The target is a lipocalin-like domain-containing protein from Streptomyces: MDKASQPTADPLLLAGTWKLLSLTSTEKGETTHPLGEDAHGQIMYTMDGCLSAQIGGSGGYIGYAGRYEFHNDVVVHHTIVGSTPQWENAALSRTVEFRDGLLILRAEPSNGLPAVTVVWKRLGR

The starting design is a 92-residue minibinder: EEEEEEEDDEDDAYIERKLRKMIRFFLFQLNYFFSDDDDDEEAKEELSDEFIKKLKRFPKNPRAQRILRRLLREFRKDYPKDFDYILERFEQ

A model of the two together, with the target as the first chain:
């Protein structure tokens, strides 16, 4: 209990600009690319709790911006604006994994829908 | 035996690829924007209705419509709840 959380450390792990490496979906063990294999995009997290994500490809486009909270390997994206008006003021939970310098965000399956895995690489200078 | 059906088959493949991309993007949007913690059925229906509008703008010729309905039924086998709604509304 006394090893109180390090909330500032959590934003340090996410903060920065990340380039999309892949966005895939898994259906019964098969991998698909809902935005196309050419999917590309950028997500930015700021130290003061803002985010912006833009992802597009031959299969479609998604974008949103707002604020985030990151606790216990889960990031919640609280949207203020999005590519579809129905998604304003949504809360989008993603499982976070850091592996080999990559940021891996997962939207787990819900109601039989395919899992989505998004892999990001920190955009260097 | 090289009737114009050969040209129709090539158009069919293009139509099918485009529809599969549209359907997979729709499924991605459903999962990407809705989780077990934020299950909002009204918003899911609104997203589905927008998808149905896009489907209804697809070419109306009988060939394109046959492919579309076949694909919707194919995806319904794996996602019955979401595609029962779509098929019911699309045929109205």

The site spans target strands bearing Leu23, Ile62, Tyr64, Arg94 and Val116, and loops that include Pro34–Leu35, Gln86–Trp87 and Pro109–Pro114. The binder lays its first helix across it, with further contacts from later helices and loops. All structures and binding effects here come from computer modelling, not measurement.

## Mutant 1: position 25

Binder Phe25→Gln is disfavored by the calculation. The phenyl ring rests on target Leu35 and Gly60, whereas with glutamine the complex cannot be modelled reliably. A flexible, polar amide is probably a poor cover for this patch. The starting design remains the running best.

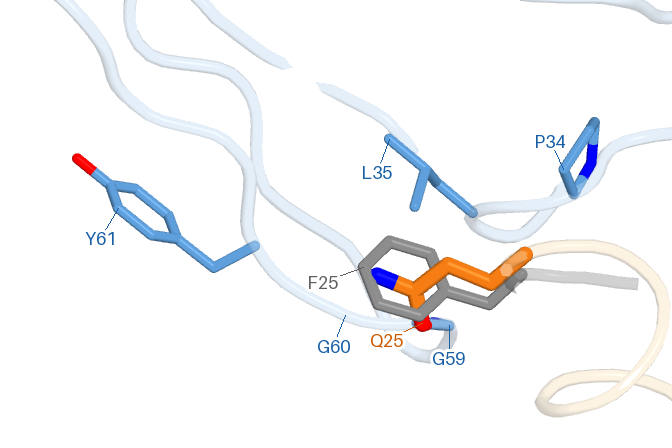
Phe25→Gln near target Leu35 and Gly60, with the old side chain gray, the new one orange and target residues blue. Here and below, any dashes link polar atoms that lie close in one sampled model; the text follows the consensus of the predictions, so the two can differ.

## Mutant 2: position 32

With binder Tyr32→Trp, predicted binding is stronger. Tryptophan gives up tyrosine's hydrogen bond to target Tyr64 but keeps the packing on Ile62, Tyr64 and Arg94 and the backbone hydrogen bond to Arg94. It also reaches target Ala107, Val116 and Val118, and this broader nonpolar contact plausibly explains the gain. The mutant becomes the running best.

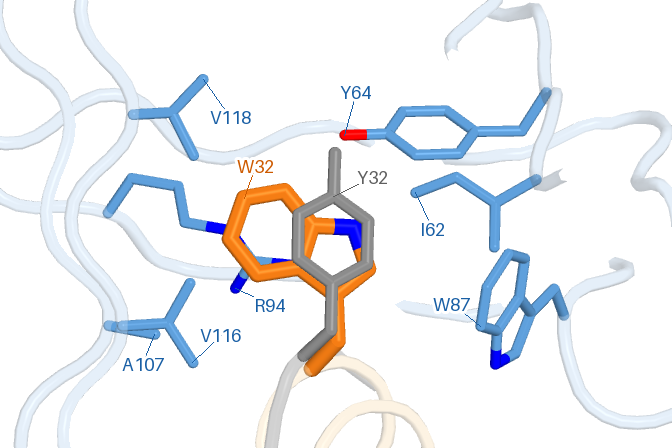
Tyr32→Trp among target Tyr64, Arg94, Ala107, Val116 and Val118.

## Mutant 3: position 31

The calculation strongly favors binder Asn31→Ala. Asparagine lies against target Leu113 and Val116 and hydrogen-bonds to the backbone of Pro114. Alanine simply packs on Pro114, while binder Ser35 gains contact with target Pro109. A methyl group may fit this nonpolar spot better than an amide, letting the helix settle. Ala31 joins Trp32 in the running best.

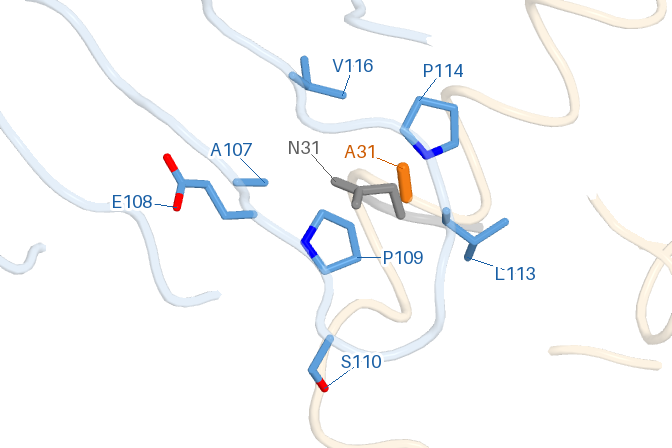
Asn31→Ala beside target Leu113, Pro114 and Val116.

## Mutant 4: positions 31, 36 and 78

Binder Ala31→Gly, Asp36→Arg and Asp78→Glu together weaken predicted binding. Glycine only grazes target Pro114, Glu78 loses aspartate's salt bridge to target Lys28, and position 36 stays marginal. Lost packing, glycine's poor helix propensity and the broken ion pair could each contribute.

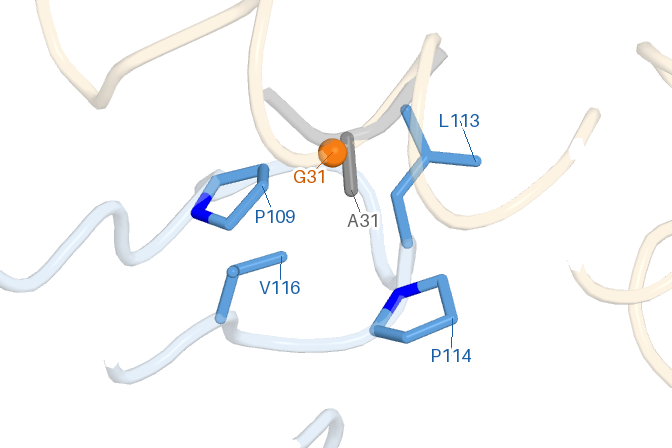
Ala31→Gly near target Pro109, Leu113, Pro114 and Val116.

## Mutant 5: positions 32, 36 and 50

Predicted binding is essentially unchanged by binder Trp32→Tyr, Asp36→Ser and Glu50→Thr. Tyrosine now reaches target Ala107, Val116 and Val118, as tryptophan does, and the other two positions have little contact before or after. Either ring may serve with Ala31 present, though the accompanying replacements blur the comparison. The running best keeps Trp32.

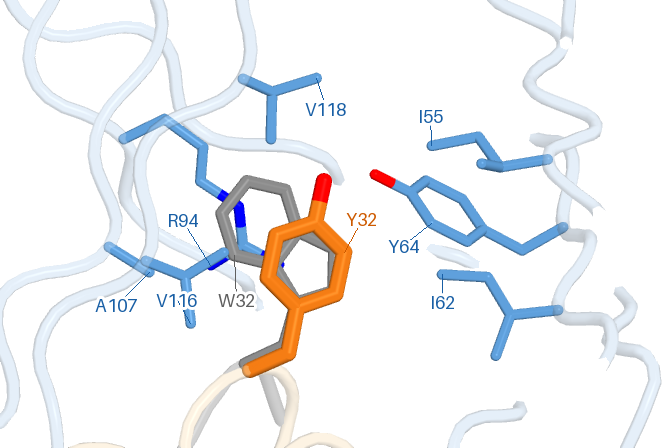
Trp32→Tyr among target Ile62, Arg94, Ala107, Val116 and Val118.

## Mutant 6: positions 25, 31 and 34

Combining binder Phe25→Leu, Ala31→Gly and Phe34→Thr makes predicted binding much weaker. In the running best, Phe25 covers target Leu35 and the stretch from Gly59 to Ile62, which leucine hardly reaches. Gly31 loses the packing on target Pro114. Thr34 trades a backbone hydrogen bond to target Asn111 for contacts with Ser93 and Ala107. No single replacement can be blamed.

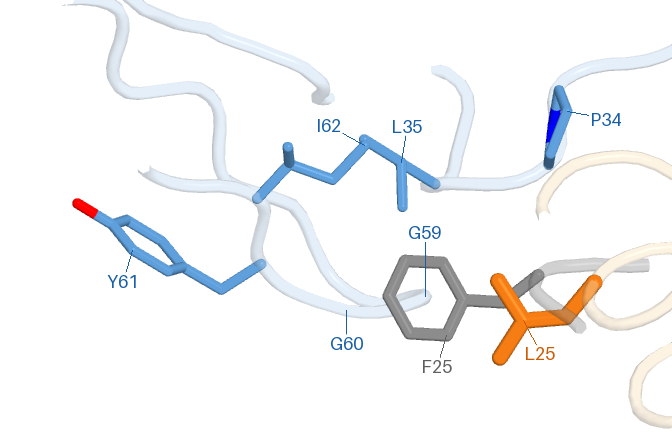
Phe25→Leu beside target Leu35 and Gly59 through Ile62.

## Mutant 7: position 31

Binder Ala31→Phe is heavily disfavored by the calculation. Where alanine sits against target Pro114, phenylalanine yields no dependable binding arrangement. The likely reason is that the space holds a methyl group but not a ring.

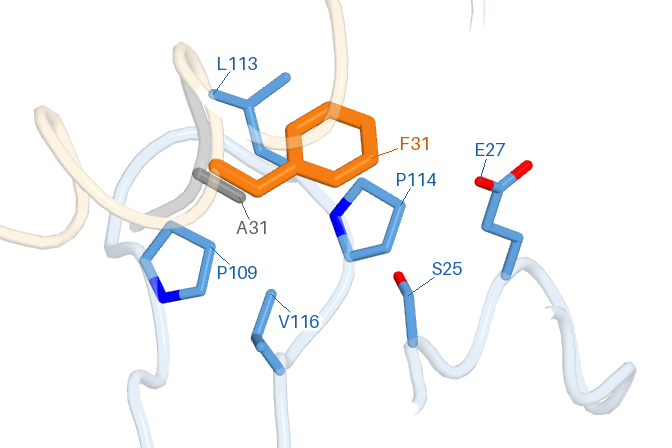
Ala31→Phe near target Pro109, Leu113, Pro114 and Val116.

## Mutant 8: positions 24, 50 and 82

Predicted binding falls sharply with binder Arg24→Lys, Glu50→Phe and Asp82→Glu. Lysine keeps the salt bridge to target Glu27 but loses arginine's packing on Thr32 and Pro34. Phe50 only brushes the target, and Glu82 gains contact with target Leu113. These modest changes do not explain so large a drop.

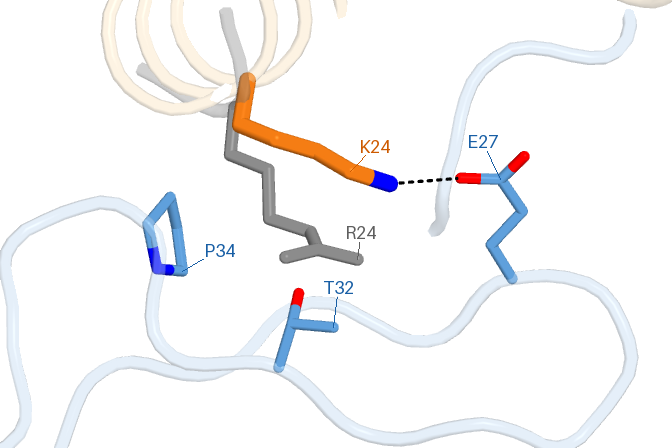
Arg24→Lys beside target Glu27, Thr32 and Pro34.

## Mutant 9: positions 11, 21 and 24

The calculation is indifferent to binder Asp11→Glu, Lys21→Gln and Arg24→Tyr. Position 11 makes no lasting contact either way. Gln21 exchanges a hydrogen bond to target Ser58 for bonds to the backbone of His33 and Pro34. Tyr24 retains contact with target Thr32 but cannot form the salt bridge to Glu27, so that bridge seems dispensable or compensated. The running best stands.

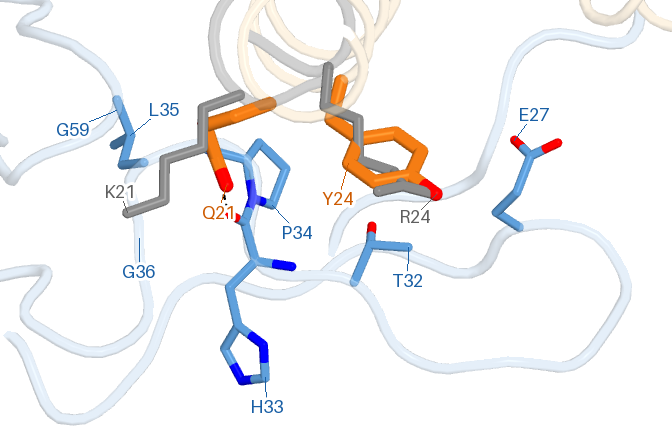
Lys21→Gln and Arg24→Tyr near target Glu27, Thr32, His33 and Pro34.

## Mutant 10: positions 25, 32 and 38

Binder Phe25→Ser, Trp32→Val and Asp38→His give far weaker predicted binding, with no trustworthy placement on the target. Asp38 has no steady contact to lose. The likelier cause is shrinking both rings, one covering target Gly59 through Ile62 and the other lying against Arg94 and Val116.

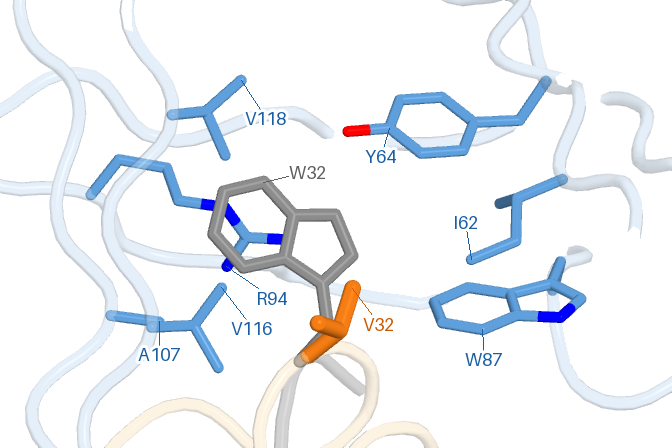
Trp32→Val among target Arg94, Ala107, Val116 and Val118.

## Mutant 11: position 79

Binder Tyr79→His leaves predicted binding about level. This loop residue keeps its packing on target Pro114, loses Leu113 and gains a hydrogen bond to Glu27. Meanwhile, binder Arg24 loses its salt bridge to that glutamate. The gains and losses may cancel, and the running best retains tyrosine.

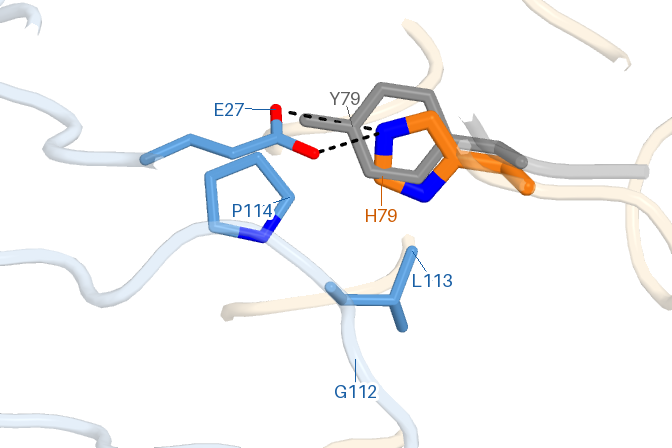
Tyr79→His beside target Glu27, Leu113 and Pro114.

## Mutant 12: position 25

For binder Phe25→His, predicted binding is much weaker. Of phenylalanine's contacts with target Leu35 and Gly59 through Ile62, only Gly60 remains. Glycines leave the backbone open to a flat side chain, but flatness alone seems insufficient: histidine is smaller and more polar than phenylalanine.

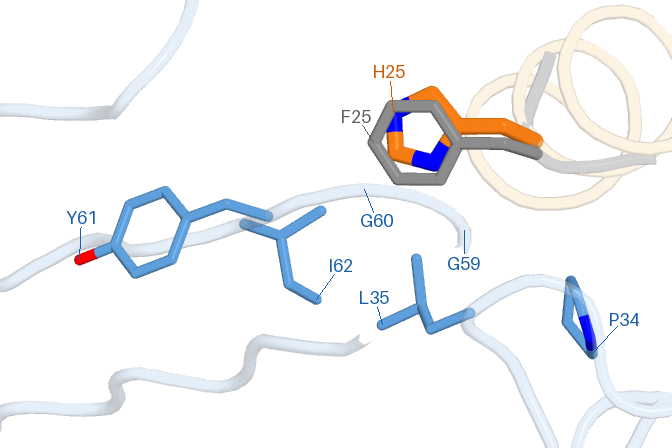
Phe25→His beside target Leu35 and Gly59 through Ile62.

## Mutant 13: position 33

Binder Phe33→Val makes little difference to predicted binding. Valine keeps contact with target Trp87 while losing Ile62, Tyr64 and Leu92. The contacts do not explain this tolerance, and a well-packed residue need not be essential. Phe33 stays in the running best.

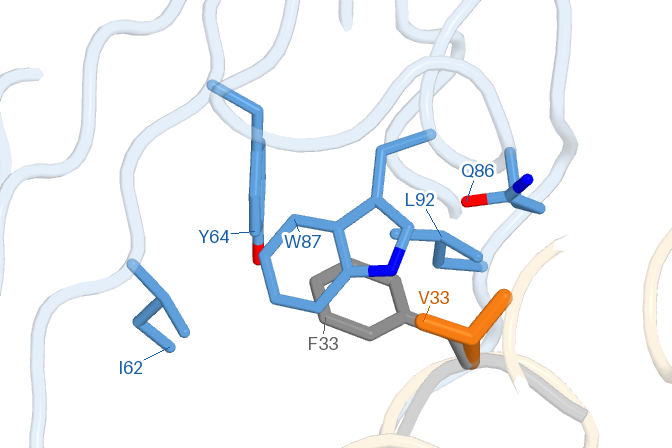
Phe33→Val among target Ile62, Tyr64, Trp87 and Leu92.

## Mutant 14: position 32

The calculation strongly disfavors binder Trp32→Glu. Glutamate forms a salt bridge with target Arg94 but loses the backbone hydrogen bond to it and the packing on Ala107, Val116 and Val118. An ion pair apparently cannot repay the cost of replacing a ring with a charge among nonpolar side chains.

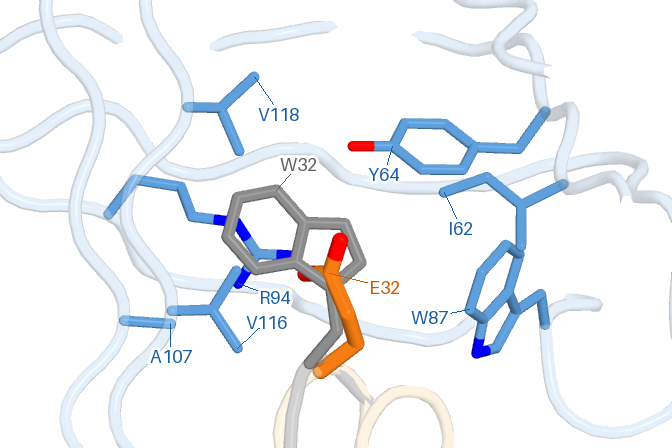
Trp32→Glu near target Arg94, Ala107, Val116 and Val118.

## Mutant 15: positions 28, 33 and 35

With binder Phe28→Met, Phe33→Tyr and Ser35→His, predicted binding drops steeply. Methionine keeps the ring's target partners, Leu23, Pro34, Ile62 and Val116. Tyr33 leaves target Ile62 and Tyr64 and hydrogen-bonds to the backbone of Gln86, while His35 loses the contact with target Pro109. The bulkier residues at 33 and 35 may disturb the fit, but the cause is not isolated.

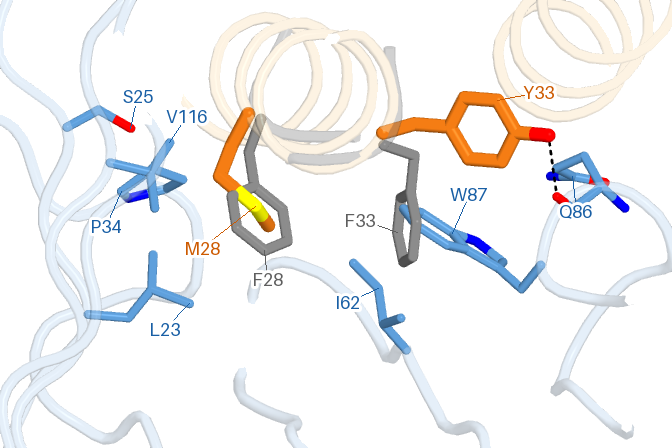
Phe28→Met and Phe33→Tyr near target Leu23, Ile62, Gln86, Trp87 and Val116.

## Mutant 16: positions 25, 28 and 47

Binder Phe25→Lys, Phe28→Gln and Leu47→Arg are sharply disfavored by the calculation, and no credible complex emerges. The two rings had covered a patch around target Pro34, Leu35 and Ile62, and the leucine had rested on target Gln86. Making all three polar or charged probably removes too much hydrophobic contact.

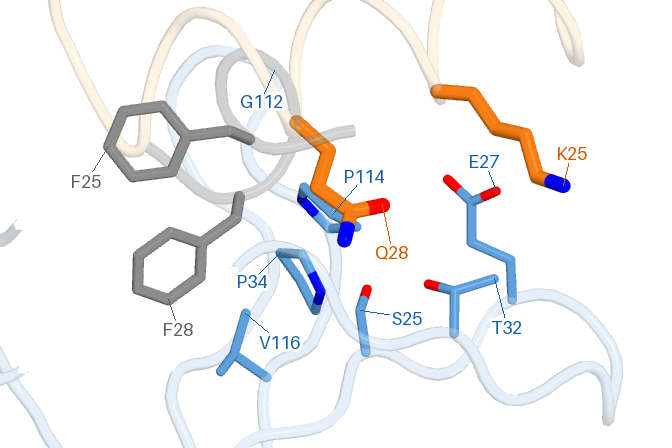
Phe25→Lys and Phe28→Gln near target Glu27, Thr32, Pro34 and Val116.

## Mutant 17: positions 35, 43 and 79

Binder Ser35→Pro, Ala43→Lys and Tyr79→His together strengthen predicted binding. Pro35 keeps the packing on target Pro109 and adds backbone hydrogen bonds with Ser110 and Asn111, perhaps by stiffening the binder's loop. Where alanine scarcely reached target Gln86, Lys43 packs against it and hydrogen-bonds to the backbone of Glu88. His79 bonds to target Glu27 while resting on Leu113 and Pro114.

Since His79 was neutral alone, the gain probably comes from the other replacements or the combination. All three enter the running best.

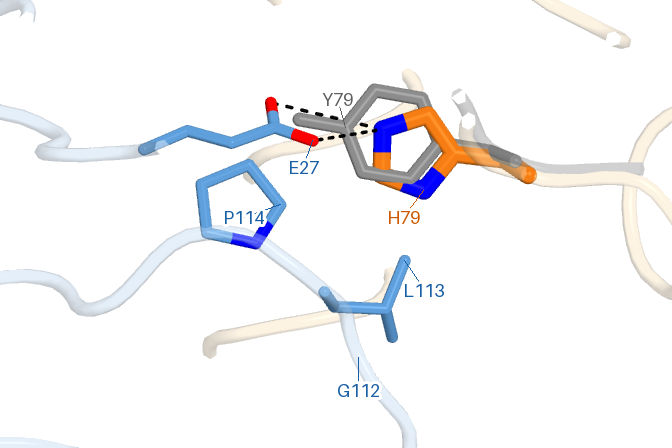
Tyr79→His with target Glu27, Gly112, Leu113 and Pro114.

## Mutant 18: positions 25, 29 and 37

Predicted binding is weaker with binder Phe25→Ala, Gln29→Ala and Asp37→His. Ala25 leaves target Leu35 and Gly59 through Ile62 largely uncovered, though binder Phe28 picks up Leu35. Ala29 loses target Trp87, and His37 loosens the contact with target Asn111. Losing Phe25 is a likely contributor, given the single replacements there.

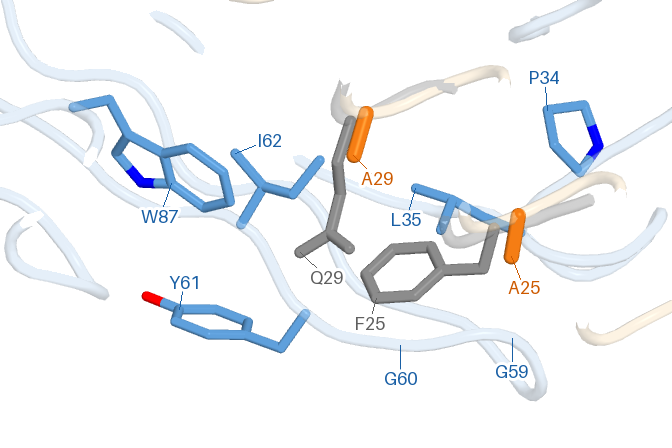
Phe25→Ala and Gln29→Ala near target Leu35, Gly60, Ile62 and Trp87.

## Mutant 19: position 78

Binder Asp78→Lys has no appreciable effect on predicted binding. Aspartate forms a salt bridge with target Lys28 but also sits near the like-charged Glu27. Lysine makes only glancing contact with target Glu27 and Glu30, so an attraction and a repulsion may vanish together. Asp78 is retained.

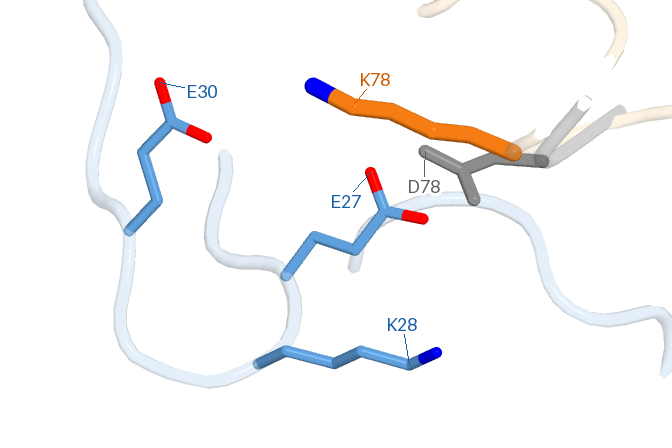
Asp78→Lys near target Glu27, Lys28 and Glu30.

## What the target wants

The best design overall is mutant 17, carrying Asn31→Ala, Tyr32→Trp, Ser35→Pro, Ala43→Lys and Tyr79→His. Its interface is modelled with confidence, and its predicted binding is far stronger than the starting design's.

Its sequence is: EEEEEEEDDEDDAYIERKLRKMIRFFLFQLAWFFPDDDDDEEKKEELSDEFIKKLKRFPKNPRAQRILRRLLREFRKDHPKDFDYILERFEQ

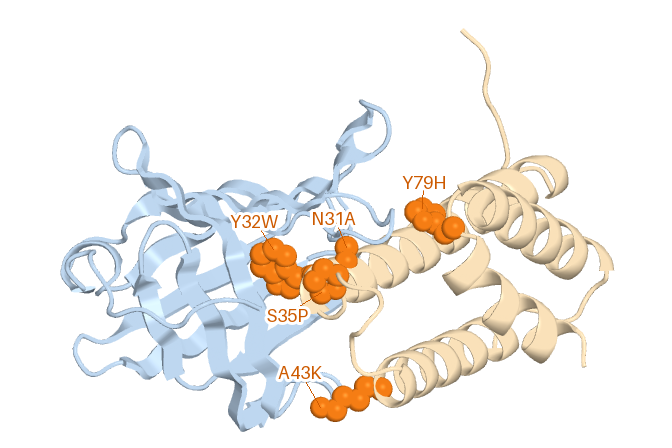
The final complex, with the target pale blue, the binder pale orange and side chains that differ from the start shown as orange spheres.

The predictions favor a nonpolar face on the binder's first helix. Position 25 prefers phenylalanine over target Leu35 and Gly59 through Ile62, and every mutant that replaces it fares worse. Position 31 suits alanine, small enough to fit beside target Leu113 and Pro114. Position 32 calls for a large aromatic against target Arg94, Ala107, Val116 and Val118, with tryptophan preferred at first and tyrosine comparable in a later combination. Binder Phe28 is well packed but never tested alone, while Phe33 can shrink to valine.

Around this core, the calculation favors binder Pro35 against the target's Pro109–Asn111 loop and Lys43 against target Gln86 and Glu88, on the evidence of one combined mutant. Salt bridges to target Glu27 and Lys28 appear to matter less. The changes to avoid are polar or smaller residues at binder position 25, a bulky ring or probably glycine at 31, and trading the ring at 32 for an acidic side chain.